The starting design was a 77-residue helical minibinder that sat against a Thermoactinomyces PTS sugar transporter subunit IIB by way of its N-terminal loop and its first and third helices.

Target: MNHAIRLMIVCSLGASSGALCRKINEAAQKRGLELIAESTSALWWAEQLSRADVVLYEPQISHLKTEMAKIADEEGIPLAMVDPVAFATMSGEKVLDQVLTLIKR

Starting binder: HKTYSPEELKELRLFFLRENAKQFMREAGDYLSPEEKEEFRRHYRALYNAIRNNDQAEDLEERFAEFINRIRERARQ

The binder's loop lay beside the target's Glu74 and Glu75. From helix 1, Phe16 reached a hydrophobic target patch formed by Trp45, Leu64, Met68 and Ile71, while helix 3 ran past the target's Leu13, Gly14 and Leu43. All structures and effects on binding described here came from computational prediction, not from experiment.

## Candidate 1

Arginine in place of the binder's Tyr4 was predicted to be beneficial and gave a new incumbent. The tyrosine had touched the target's Ile71 and hydrogen-bonded to Glu74. Arginine instead formed salt bridges with Glu74 and Glu75, suggesting that positive charge suited this acidic helix end.

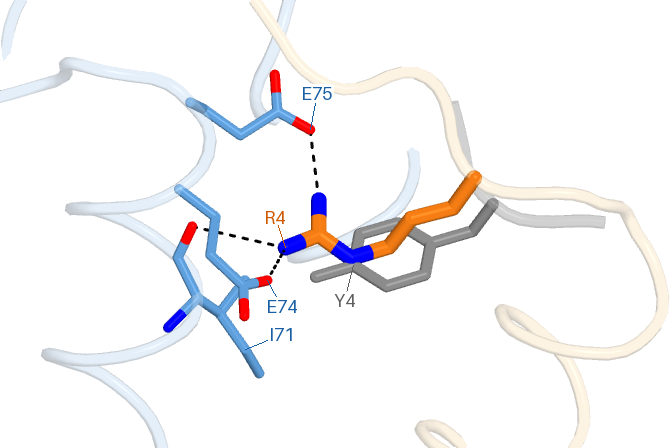
Arginine (orange) in place of Tyr4 (gray), with target Ile71, Glu74 and Glu75 in blue. Throughout, dashed lines are the polar contacts of just the one model drawn; the discussion ignores those that don't recur across predictions.

## Candidate 2

Leucine in place of Phe15, on binder helix 1, was neutral in silico and was not kept. It retained the ring's contact with target Glu67 but lost Leu64, apparently at little cost.

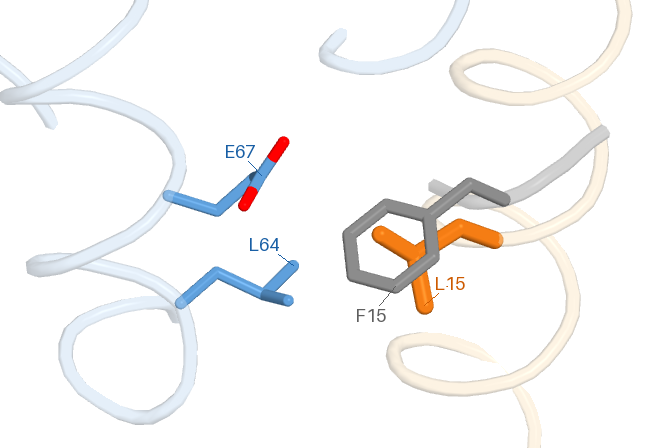
Leucine in place of Phe15, with target Leu64 and Glu67.

## Candidate 3

Asparagine in place of Leu9, early in binder helix 1, was predicted to be harmless, and the incumbent stood. Both side chains rested against target Glu47, a contact that did not seem to require a hydrophobic partner.

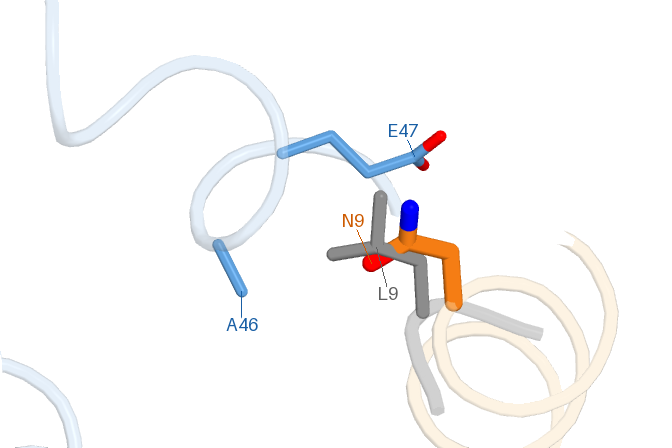
Asparagine in place of Leu9, with target Ala46 and Glu47.

## Candidate 4

Arginine in place of the binder's Lys2 left predicted affinity about level and was set aside. Either residue formed a salt bridge from the loop to target Glu74, so the charge pairing was preserved.

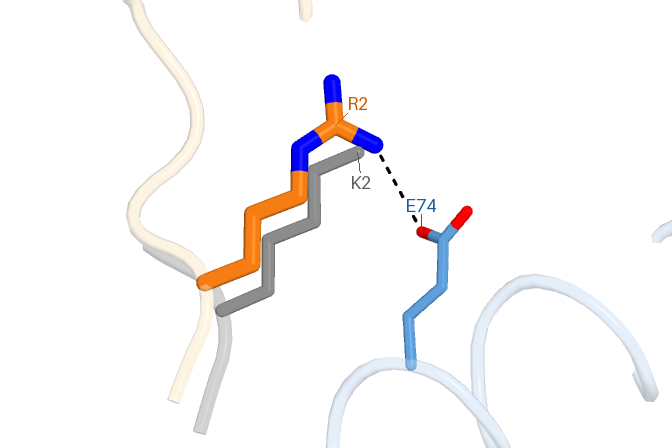
Arginine in place of Lys2, beside target Glu74.

## Candidate 5

Valine in place of Glu19, on binder helix 1, was expected to hurt and was dropped. Both residues touched target Leu64. The binder's Leu47 lost contact with target Leu43, but that had also happened without penalty in candidate 2, leaving the cause unclear.

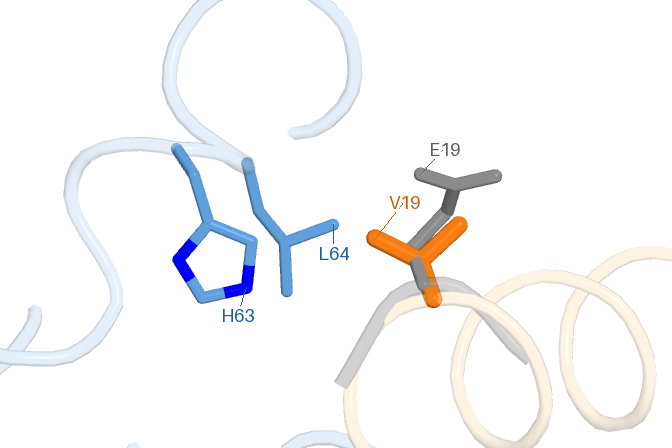
Valine in place of Glu19, with target His63 and Leu64.

## Candidate 6

With phenylalanine in place of the binder's Leu9, predicted affinity increased, and the swap joined Arg4 in the incumbent. Leucine had by then been touching only target Glu47, whereas the ring covered Ala46 too. The broader packing may have outweighed the loss of Arg4's salt bridge to target Glu75.

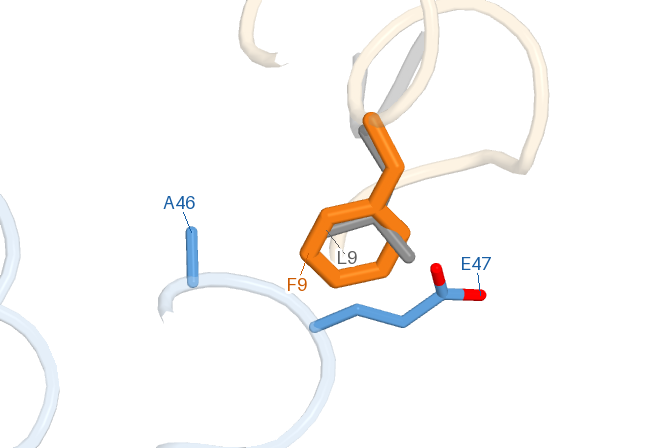
Phenylalanine in place of Leu9, with target Ala46 and Glu47.

## Candidate 7

Serine in place of the binder's His1 was predicted to be neutral and was not adopted. Histidine had only grazed target Glu74 and Glu75, while serine settled against Glu75. A contact at a potentially mobile chain end may have been worth little.

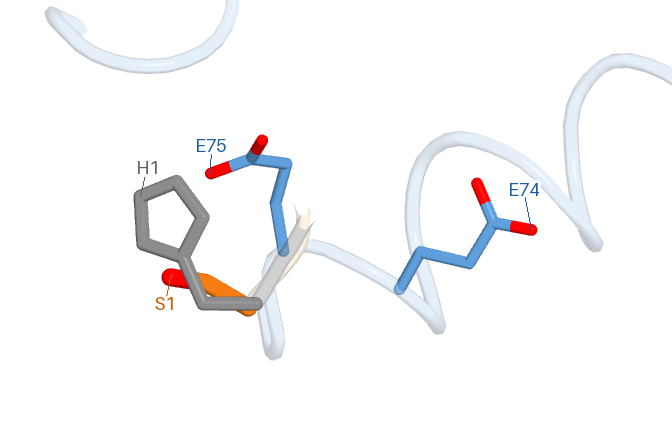
Serine in place of His1, with target Glu74 and Glu75.

## Candidate 8

Arginine in place of Lys2, now in the binder carrying Phe9, was expected neither to help nor to hurt, so lysine stayed. Its contact with target Glu74 gave way in this candidate to a glancing approach to Glu75, suggesting that little depended on it.

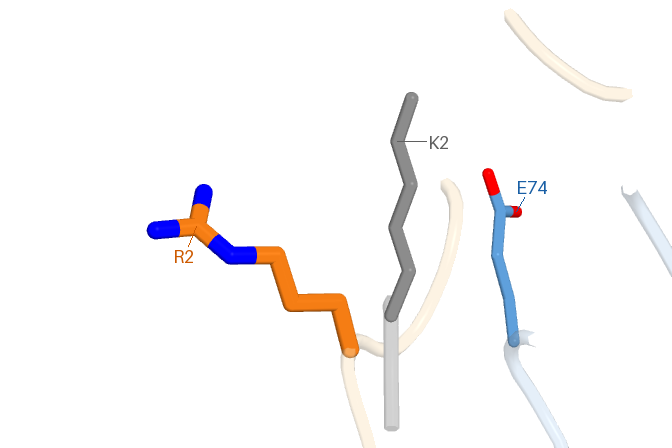
Arginine in place of Lys2, near target Glu74.

## Candidate 9

Arginine in place of Asn20, on binder helix 1, was predicted to be deleterious and was discarded. Asparagine had touched target Leu13 and hydrogen-bonded to His63. Arginine lay against Ser12 and Leu13 without that bond, and its long, charged side chain probably fitted poorly in these leucine-lined surroundings.

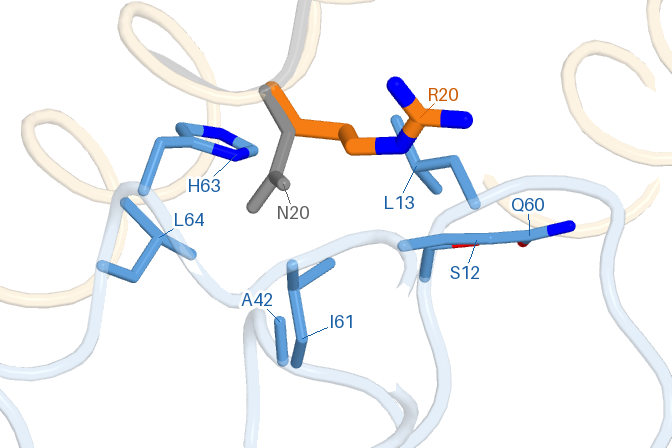
Arginine in place of Asn20, with target residues including Ser12, Leu13, His63 and Leu64.

## Candidate 10

Arginine in place of Ala21, also on binder helix 1, was computed to be harmless but did not displace the incumbent. Alanine had just brushed target Leu13, and arginine found no lasting partner. The binder's Phe15 and Asn20 lost their respective contacts with target Leu64 and Leu13, while new contacts formed elsewhere.

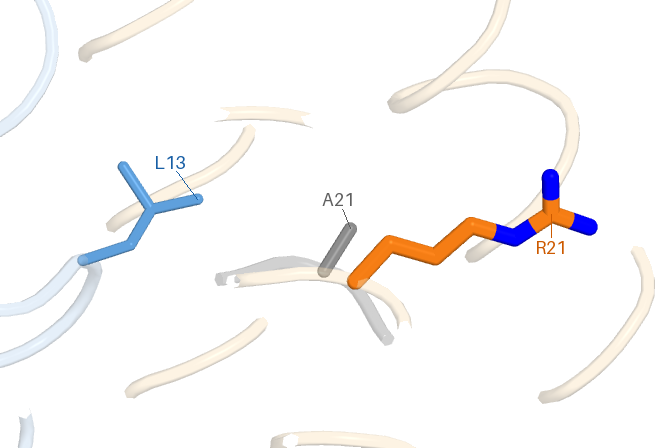
Arginine in place of Ala21, with target Leu13.

## Candidate 11

With aspartate in place of the binder's Glu19, predicted affinity decreased, so glutamate remained. Aspartate kept the contact with target Leu64 and even added a hydrogen bond to His63. Since valine had also fared worse, side-chain length may have mattered, though the contacts did not show why.

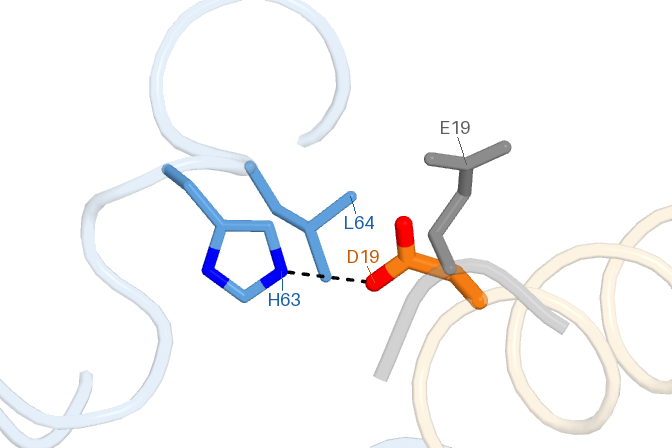
Aspartate in place of Glu19, with target His63 and Leu64.

## Candidate 12

Leucine in place of Ala65, on binder helix 3, underperformed the incumbent in silico and was dropped. Alanine had scarcely reached target Gly14, whereas leucine pressed against Leu13. The extra bulk may have been awkward so close to the target's loop.

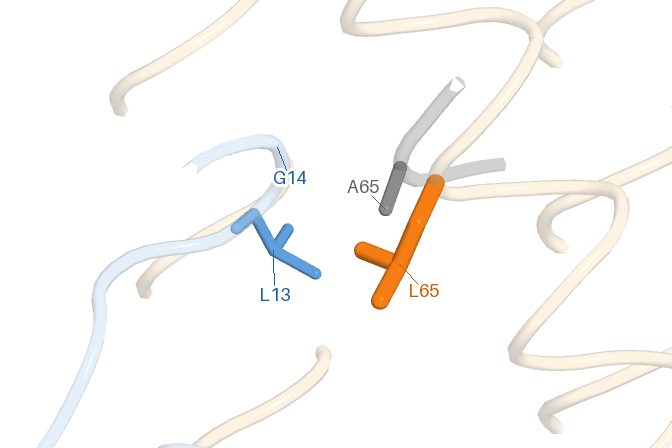
Leucine in place of Ala65, with target Leu13 and Gly14.

## Candidate 13

Leucine in place of the binder's Ala21 was predicted to be harmful and was not kept. Like alanine, it only skimmed target Leu13. The binder's Phe15 and Asn20 lost the same contacts as with the harmless arginine, so neither those losses nor size alone explained the result.

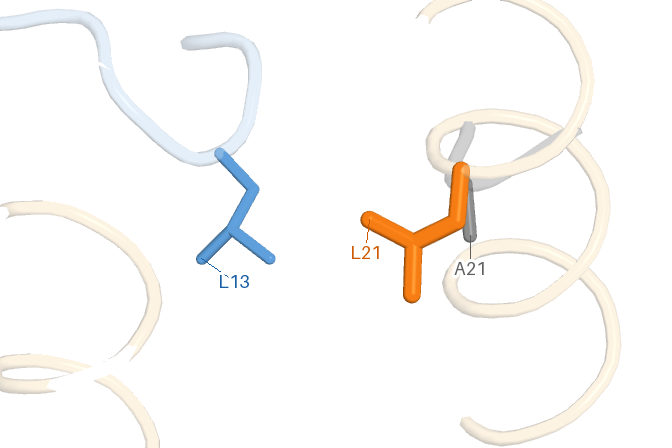
Leucine in place of Ala21, with target Leu13.

## Candidate 14

Alanine in place of the binder's Arg4 was predicted to be strongly deleterious, and arginine stayed. The salt bridge to target Glu74 vanished, alanine made no persistent contact, and the binder's Lys2 also let go of Glu74. Arg4 therefore appeared to anchor the loop.

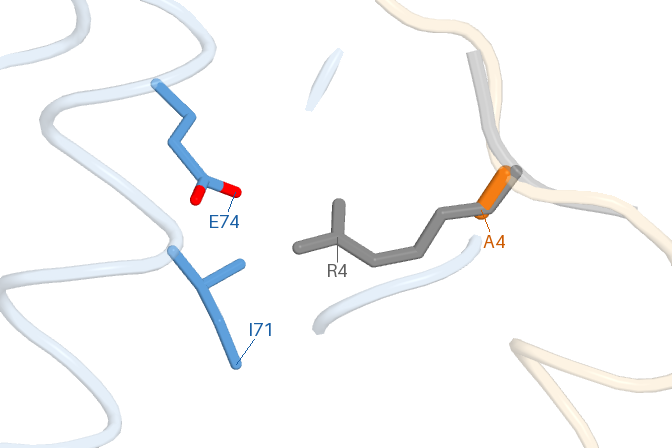
Alanine in place of Arg4, with target Ile71 and Glu74.

## Candidate 15

Isoleucine in place of the binder's Asn20 was expected to help and entered the incumbent. It gave up the hydrogen bond to target His63, kept Leu13, and gained Ser12 and Leu64. A compact hydrophobic group plausibly suited the space between the leucines better than asparagine or arginine had. On binder helix 3, Glu61 gained a hydrogen bond to the backbone of target Gly14, while Ile68 lost contact with that loop.

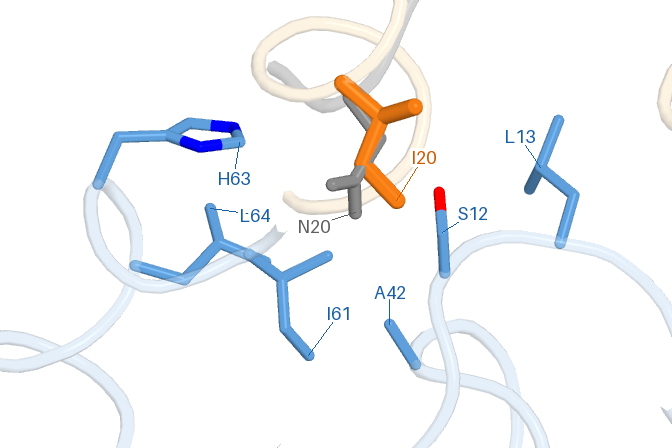
Isoleucine in place of Asn20, with target residues including Ser12, Leu13, His63 and Leu64.

## Candidate 16

Arginine in place of Lys2, in the binder carrying Ile20, was predicted to be neutral and was not retained. Lysine had leaned on target Glu74, while arginine only grazed Glu74 and Glu75, again suggesting a minor role for this contact.

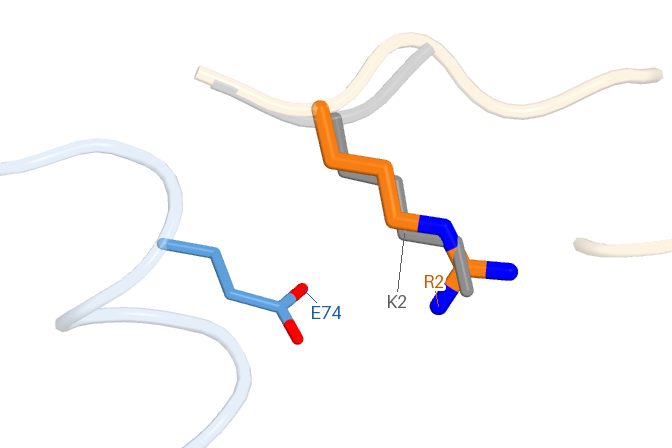
Arginine in place of Lys2, with target Glu74.

## The final design

The best design carried arginine in place of Tyr4, phenylalanine in place of Leu9 and isoleucine in place of Asn20. It far outperformed the start in silico, and its interface was modelled with confidence.

Final binder: HKTRSPEEFKELRLFFLREIAKQFMREAGDYLSPEEKEEFRRHYRALYNAIRNNDQAEDLEERFAEFINRIRERARQ

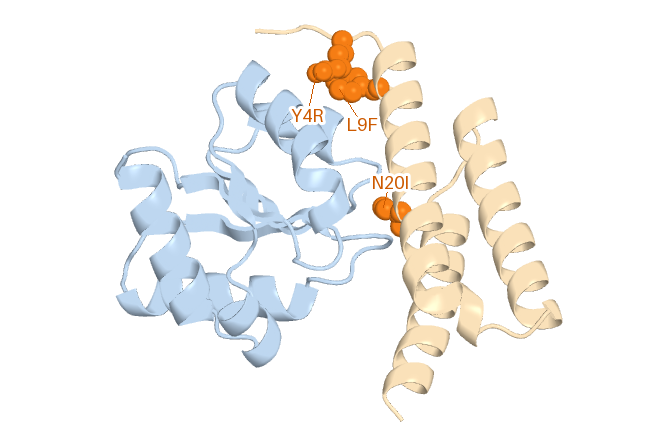
The whole final complex, with the target pale blue, the binder pale orange and the side chains that differ from the start as orange spheres.

The predictions favored a binder with arginine at position 4 to pair with target Glu74, an aromatic ring at 9 over target Ala46 and Glu47, and a branched hydrophobic residue at 20 between target Leu13 and Leu64. Other prominent contacts came from binder residues that were never varied: Phe16 in the hydrophobic patch, Arg13 salt-bridged to target Glu47, and Glu61 hydrogen-bonded to target Gly14, Ser41 and Trp44.

Binder positions 1, 2 and 15 tolerated the swaps tried without gaining from them. The predictions favored keeping glutamate at 19 and alanine at 65, and avoiding arginine at 20, leucine at 21 and, above all, cutting Arg4 back to alanine.